Side-chain substitutions in a minibinder against a DUF6194 domain-containing protein

The target is a DUF6194 domain-containing protein from Actinomycetes, with the sequence: MSIDRDDDADNGTDAGTTDPAMDRIVRTVRGFDGALVTIPGPGSAAPEVAWGDAFFTYAPDGRAPGHTQPYATIVTKNYPGDTASDLDRPGRLRVNIHVGRTAFRELTGAEPDRPDPATDHAAADTITPHPVYGAQSWIAVVNPGERTLATVLRLLGEAHEAARARHERRSTAGGHDER

Its binding site consists of strands bordered by loops rich in proline, aromatic and polar residues. The starting binder is a helical miniprotein of 77 residues: MKRTITIEELAREFGDMAVVLLMVVPDLVDPGGASSGEIDLDDLERELREILAAEGVDEDDEFNLVALMYRRVVERR

Here is the predicted structure of the unmutated complex.
């Protein structure tokens, strides 16, 4: 019996995922200036349900900031109240991205506050509204692949720049007048 | 006994965003690691209001996720 190692250039695949798209996404976001990728594990403050998930924040000092929400996440299992994507099946993950109302309409063809009840939130490699937070202009993609991975990477860059812009506006507006 | 919400109940209502909240405000859970798995609703409301203030977001903003969480926590009271 021979060992076949096609496409085995990746070292350290034991680091929590075998999905090449997840690895590609994490590497891409780590390249954004000021981005922090947090992947909680045992011993972290995060609840166990979040272990192995990825959370993307704008954190220019490299530390997990208090009171700052992420602009994107990757989740790898169902959460209570969030089961429409069928993520407890092996090999499934969902990338969630905040995109804003204009991009949301362009990507889904719908307004954030008008969900389409026929949406299949379990469809892989398909951009849909986030099943819980679509009304807040979050989109979701289960297992990005040939149809959606390039788009997901561009949207992550846009979400990162939007988070940076919000951070810079707060720093500029608040730092001189308030105290 | 104070009014509380469990981490499971919070996740049921807010999904992975509940987890995000606990990661950015870890004091909401018992800091000694002996957590009861319950969060004081008054503490949660205060921390959400502090996030809204830090981000300059109106609590009535229909399109901001933290504002949504805040309003739903207030409704539980």
């Amino acid at each position: 019996m021979s060992i076949d190692r096609d496409d085995d250039a990746d070292n350290g695949t034991d680091a929590g995922t075998t999905d090449p798209a997840m690895d590609r996404i994490v590497r891409t976001v780590r390249g954004f200036d000021g981005a922090l990728v947090t992947i909680p594990g045992p011993g972290s403050a995060a609840p166990e349900v979040a272990w192995g998930d990825a959370f993307f924040t704008y954190a220019p000092d490299g530390r997990a900031p208090g009171h700052t929400q992420p602009y994107a996440t990757i989740v790898t299992k169902n959460y209570p109240g969030d089961t429409a994507s069928d993520l407890d099946r092996p090999g499934r993950l969902r990338v969630n991205i905040h995109v804003g109302r204009t991009a949301f309409r362009e990507l889904t063809g719908a307004e954030p506050d008008r969900p389409d009840p026929a949406t299949d939130h379990a469809a892989a490699d398909t951009i849909t509204p986030h099943p819980v937070y679509g009304a807040q202009s979050w989109i979701a993609v289960v297992n990005p692949g040939e149809r959606t991975l390039a788009t997901v990477l561009r949207l992550l860059g846009e979400a990162h720049e939007a988070a940076r812009a919000r951070h810079e506006r707060r720093s500029t507006a608040g730092g001189h007048d308030e105290r | 006994m104070k009014r509380t919400i469990t981490i499971e109940e919070l996740a049921r209502e807010f999904g992975d965003m509940a987890v995000v909240l606990l990661m950015v405000v870890p004091d909401l859970v018992d800091p000694g690691g002996a957590s009861s798995g319950e969060i004081d609703l008054d503490d949660l409301e205060r921390e959400l209001r502090e996030i809204l203030a830090a981000e300059g977001v109106d609590e009535d903003d229909e399109f901001n996720l933290v504002a949504l969480m805040y309003r739903r926590v207030v409704e539980r009271r």

All structures and all changes in binding described here are computational predictions, and none has been checked by experiment. Each design is made from, and compared with, the parent, meaning the best design so far. Mutated residues always belong to the binder, and their contact partners to the target.

The first design is Arg12Tyr + Val20Leu + Val24Thr. In the parent, Arg12 on helix 1 rests against target Pro80, while on helix 2 Val20 meets Phe55 and Pro70, and Val24 grazes the Pro65–Thr68 loop. Predicted binding is on par with that of the parent, which is retained. Tyr12 adds Gly81 and binder Asp16 gains a hydrogen bond to Asn96, but Leu20 and Thr24 find no new partners.

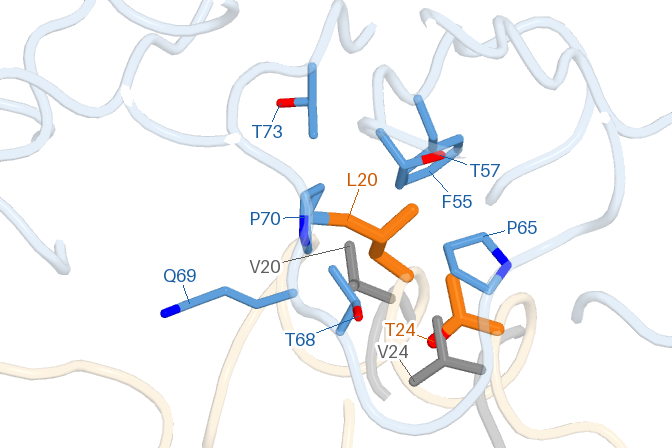
Val24Thr and Val20Leu near target Phe55, Thr68 and Pro70, with old side chains gray, new ones orange and target residues blue. Here and below, any dashes link polar atoms that lie close in one sampled model; the description keeps to bonds found in a majority of the models.

Ala11Thr + Arg12Glu + Met17Arg alters two neighbours of target Pro80 and a helix 2 methionine lying against Tyr133 and Trp138. The binder is expected to bind about as tightly, and the parent stands. These contacts persist, and Thr11 adds Tyr79. Arginine's long aliphatic stem may substitute for methionine against the rings.

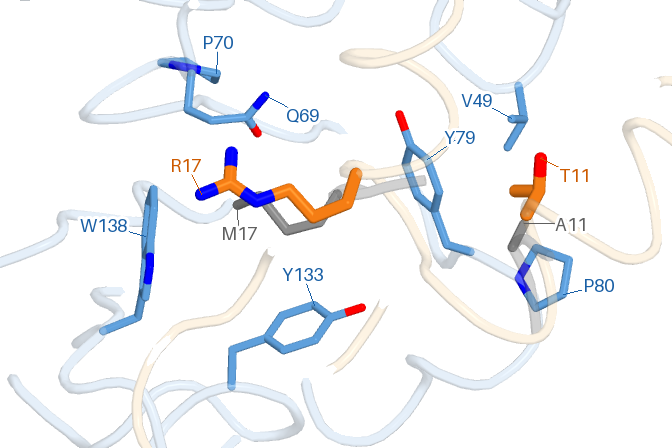
Met17Arg and Ala11Thr with target Tyr79, Pro80, Tyr133 and Trp138.

Phe63Trp enlarges a binder loop residue that leans on target Arg101. Predicted affinity holds, and the mutation is not kept. Tryptophan meets the same arginine, so the larger ring seems to add nothing.

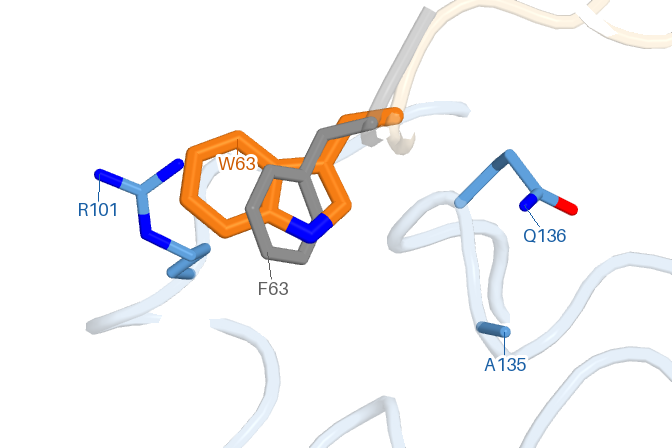
Phe63Trp beside target Arg101, Ala135 and Gln136.

Glu13Arg + Val24Ala + Phe63Lys replaces that phenylalanine along with two residues in glancing contact, Glu13 near Val132 and Tyr133, and Val24 near His67. The modelled complex appears as stable as the parent's, and nothing is carried forward. Arg13 has no lasting partner, Ala24 forms a backbone hydrogen bond with His67, and Lys63 brings positive charge close to Arg101. Gains and losses may cancel.

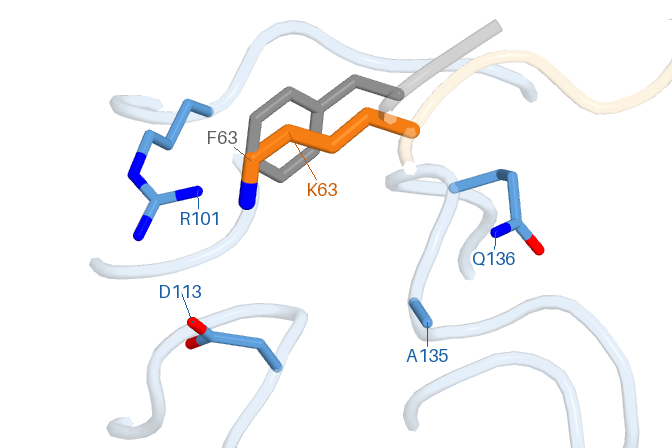
Phe63Lys with target Arg101, Asp113 and Gln136.

Phe63Asp exchanges the ring on target Arg101 for a short acidic side chain. Predicted binding is better than that of the parent, and this design takes its place. Asp63 hydrogen-bonds to His98 and Ser137, and binder Asn64 gains a bond to Gln69. A carboxylate probably suits this polar patch by accepting hydrogen bonds that the ring could not.

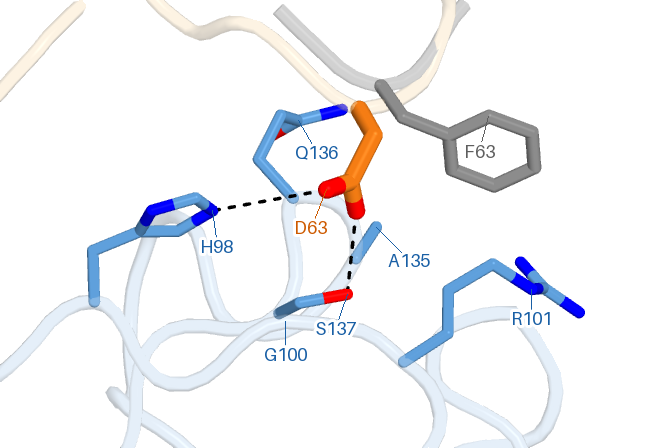
Phe63Asp among target His98, Arg101 and Ser137.

Arg12Glu + Met23Gly + Asp63Phe reverses the charge beside Pro80, restores phenylalanine in place of the bonded aspartate, and removes a helix 2 side chain touching Thr38, Pro40, Ala46 and Phe55. The binder is expected to bind less tightly, and the design is dropped. Glu12 only brushes Pro80, Gly23 makes no stable contact, and Phe63 returns to Arg101 without the hydrogen bonds. The reversion probably contributes, and the lost methionine may add to the cost.

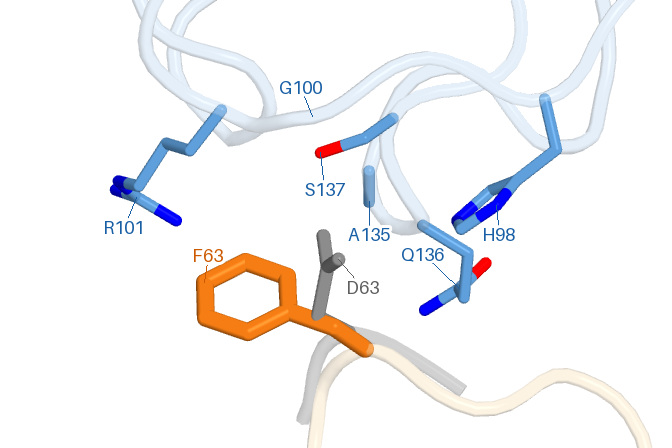
Asp63Phe among target His98, Arg101 and Ser137.

Met17Glu puts an acid where methionine contacts target Pro70, Tyr133 and Trp138. Predicted affinity falls, so Met17 stays. Glu17 retains only Tyr133, and binder Glu62 loses its backbone hydrogen bond to Gln136. Since arginine was tolerated in an earlier combination, this surface may need a long side chain that covers the rings more than it needs a neutral one.

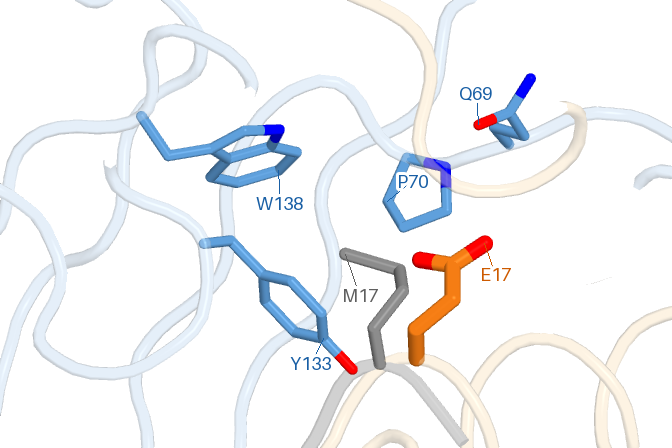
Met17Glu with target Pro70, Tyr133 and Trp138.

Arg12Tyr + Asp16Tyr + Ala54Phe spans three helices. Arg12 touches Pro80, Asp16 hydrogen-bonds to Thr73, Asn96 and Tyr133, and the Ala54 backbone bonds to Arg170. The modelled complex appears about as stable, leaving the parent in place. Tyr12 disengages, Tyr16 lies against Pro47, Val49, Tyr79 and Pro80, and Phe54 meets His67 and Arg170. New nonpolar contact may offset the lost hydrogen bonds.

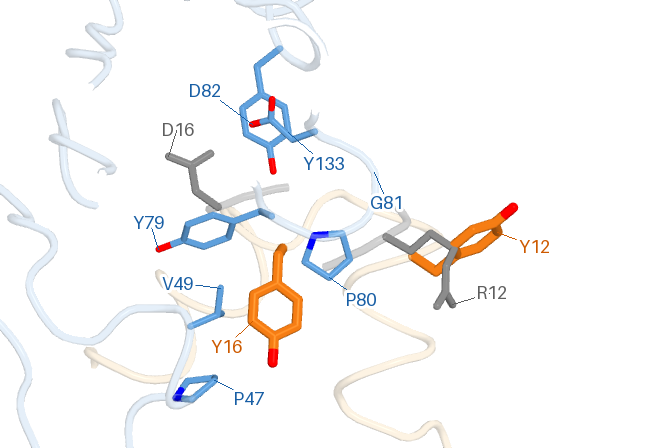
Asp16Tyr and Arg12Tyr near target Pro47, Val49, Tyr79 and Pro80.

Glu55Leu + Asp63Ala removes two acids, one on helix 3 bonded to target Gln69 and the other bonded to His98 and Ser137. Computed binding is worse than that of the parent, and neither mutation is kept. Leu55 contacts Arg170, Ala63 scarcely reaches Gln136, and binder Asn64 loses its bond to Gln69. The missing hydrogen bonds are a likely cause, although the two effects cannot be separated.

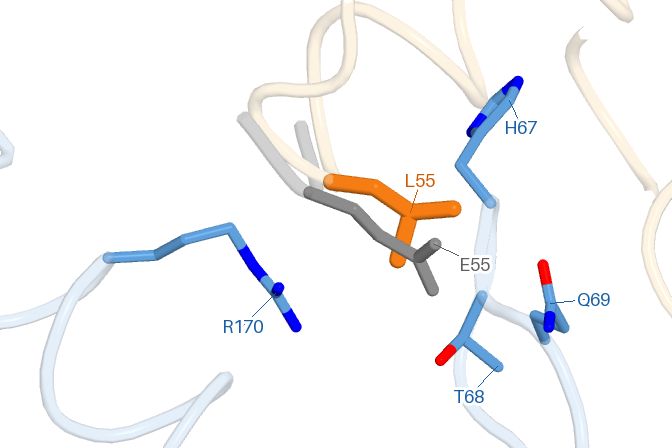
Glu55Leu with target His67, Gln69 and Arg170.

Asp63Asn converts the partner of His98 and Ser137 into a neutral amide of similar size. The binder is expected to bind less tightly, so aspartate remains. Asn63 makes neither hydrogen bond and only skims Arg101, Ala135 and Gln136. This suggests that the charged carboxylate, a stronger acceptor, is what holds the residue in place.

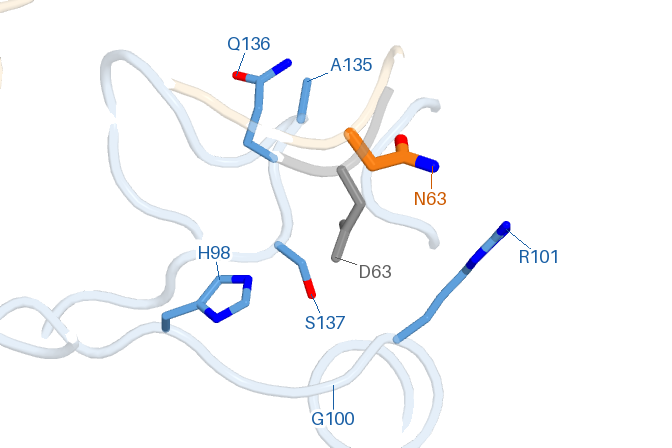
Asp63Asn among target His98, Arg101, Gln136 and Ser137.

Met23Ile + Asp63Leu places branched hydrophobic residues at the methionine's contact with Thr38, Pro40, Ala46 and Phe55 and at the aspartate's polar site. Predicted affinity falls, and the parent is retained. Ile23 loses only Ala46, whereas Leu63 rests on Arg101 without hydrogen bonds. Given the earlier results, losing aspartate could be explanation enough.

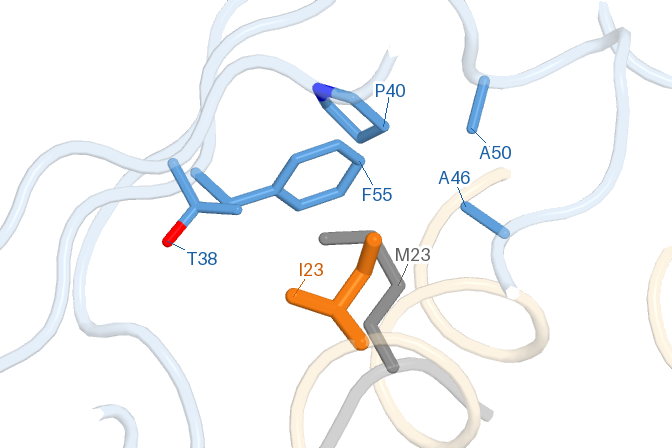
Met23Ile with target Thr38, Pro40, Ala46 and Phe55.

Ala11Ile + Val24Gln + Val66Tyr enlarges three small residues: Ala11 against Pro80, Val24 at the edge of the Pro65–Thr68 loop, and Val66 of helix 4 against Gln69. The modelled complex appears far more stable, and all three mutations pass into the new parent. Ile11 adds Pro47, Gln24 contacts Gly66 and His67 and hydrogen-bonds to the Thr68 backbone, and Tyr66 stays on Gln69. Longer reach plausibly helps, despite lost hydrogen bonds from binder Glu47 and Ala54, but no single mutation can be credited.

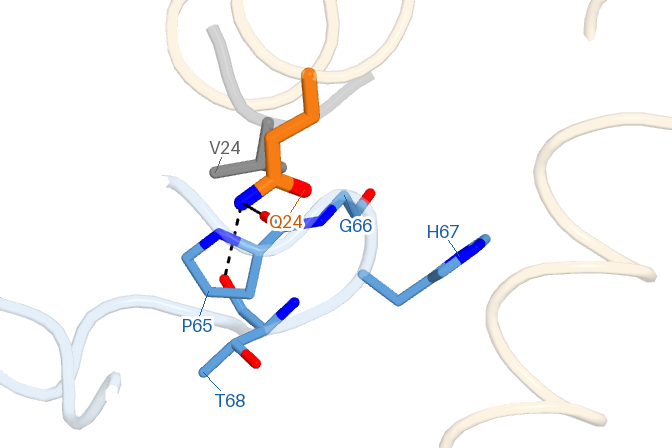
Val24Gln beside target Pro65, Gly66, His67 and Thr68.

Tyr66Asp replaces the ring on target Gln69 with a small acid. Predicted binding is on par with that of the parent, which keeps tyrosine. Asp66 instead hydrogen-bonds to His67, as does binder Gln24. The ring thus seems dispensable, at least when polar contacts replace it.

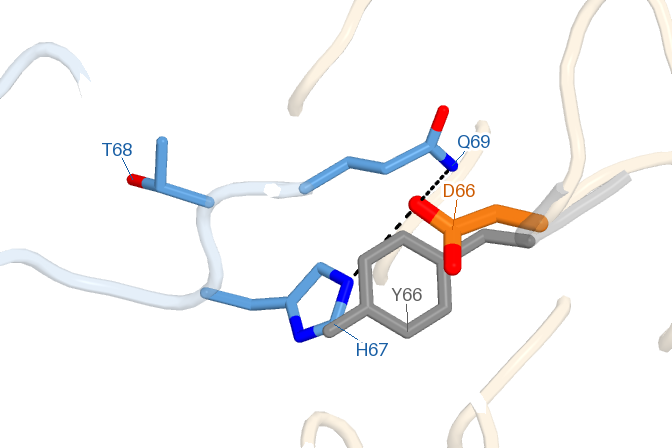
Tyr66Asp with target His67, Thr68 and Gln69.

Leu22Val shortens a helix 2 residue touching target Pro47. The binder is expected to bind just as tightly, and Leu22 stays. Valine still reaches the proline, which may be all this position contributes.

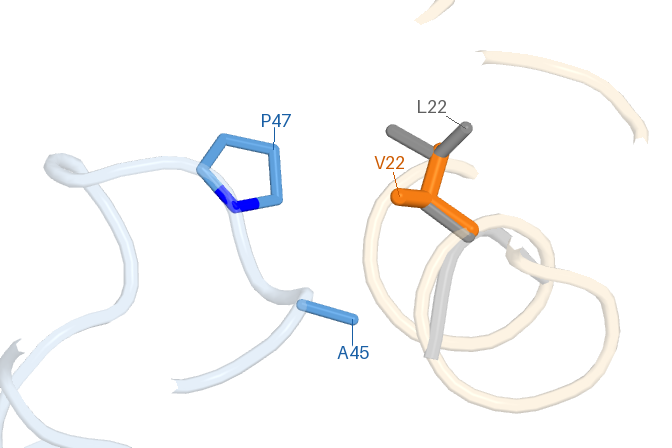
Leu22Val near target Ala45 and Pro47.

Ile11Leu + Arg12Glu + Glu62Asp changes the helix 1 contacts with Pro47 and Pro80 and shortens a loop residue now salt-bridged to Arg101. Predicted affinity holds, and the parent is unchanged. Leu11 adds Val49 and Tyr79, Glu12 stays on Pro80, and Asp62 loses the salt bridge. Wider hydrophobic contact may balance that loss.

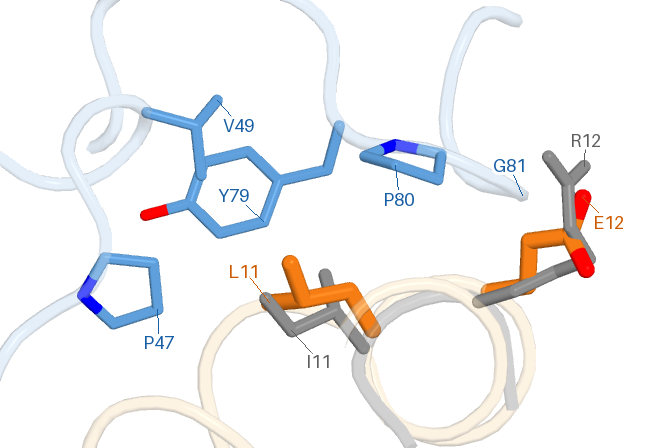
Ile11Leu and Arg12Glu with target Pro47, Val49, Tyr79 and Pro80.

Val20Ser + Ser35Leu alters the valine on target Phe55 and Pro70 and a loop serine with no regular partner. The modelled complex appears more stable, and this design becomes the parent. Ser20 keeps both neighbours, while Leu35 reaches Pro47 as binder Ile11 and Leu22 leave it. Binder Met17, Val19 and Met23 gain Trp138, Ala46 and Thr38, respectively. The benefit could come from the new loop contact, a closer seating of helix 2, or both.

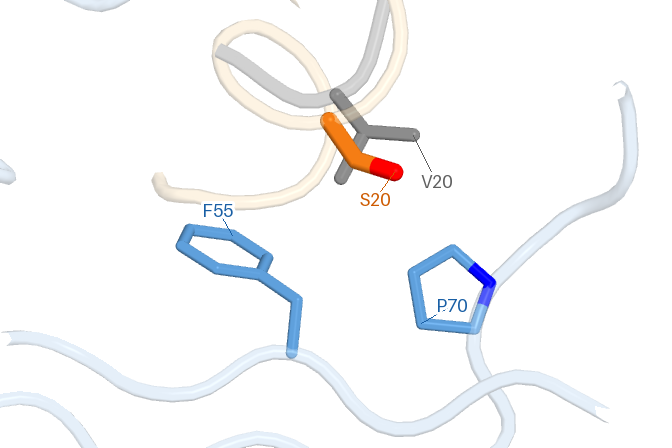
Val20Ser beside target Phe55 and Pro70.

Met17Ala + Val19Phe + Ser20Val reshapes helix 2, where Met17 covers Pro70, Tyr133 and Trp138, Val19 meets Ala46, Pro47, Ala50 and Phe55, and Ser20 touches Phe55 and Pro70. Predicted binding is far worse than that of the parent, and the design is dropped. Ala17 makes only a backbone hydrogen bond to Tyr133, Phe19 trades Ala46 for Val49 and Tyr79, and Val20 keeps the same partners. Binder Leu35 also leaves Pro47. Uncovering the aromatic patch is probably costly, and the bulkier residues may displace the helix, but their shares are unresolved.

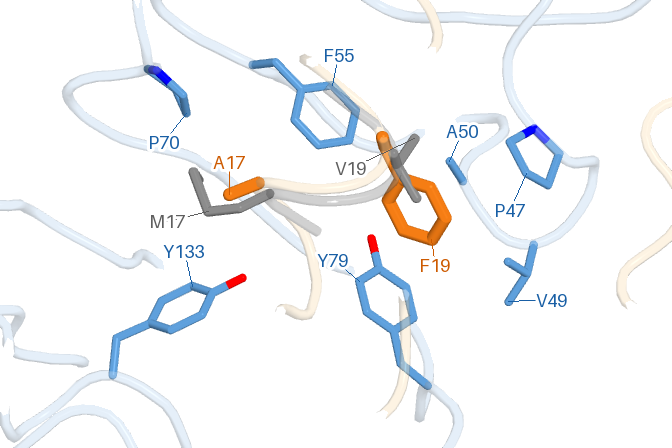
Val19Phe and Met17Ala with target Pro47, Phe55, Tyr79 and Tyr133.

The best design overall carries Ala11Ile + Val20Ser + Val24Gln + Ser35Leu + Phe63Asp + Val66Tyr and is predicted to bind far better than the starting binder: MKRTITIEELIREFGDMAVSLLMQVPDLVDPGGALSGEIDLDDLERELREILAAEGVDEDDEDNLYALMYRRVVERR

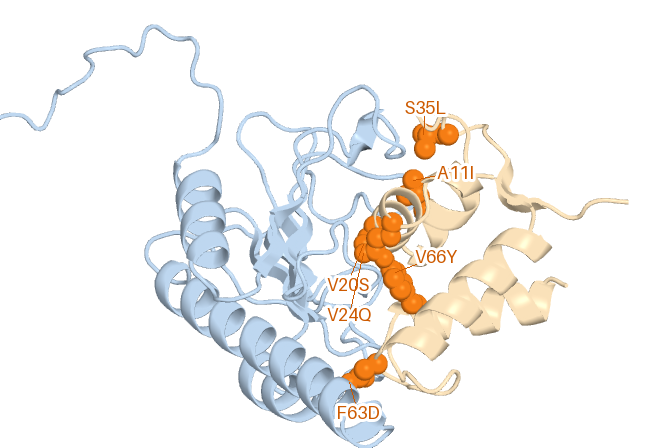
The whole final complex, with the target pale blue, the binder pale orange and side chains that differ from the start as orange spheres.

The predictions favor a binder whose helix 2 carries the interface, with a long side chain at position 17 over target Tyr133 and Trp138, valine at 19 and methionine at 23 around Phe55, and Asp16 hydrogen-bonded to Thr73 and Tyr133. The clearest single preference is for aspartate at binder position 63, facing target Ser137 and His98. Other features are favored as groups: larger residues at 11, 24 and 66, including a glutamine that reaches the backbone of the target's His67 loop, and a small residue at 20 together with a hydrophobic one at 35.

Binder positions 12, 22 and 66 appear to tolerate some variation. The predictions argue against replacing Asp63 with a neutral residue, even asparagine, and against glutamate at 17. With less certainty, because the mutations came in combination, they also discourage truncating Met17 or Met23 and placing a bulky ring at 19.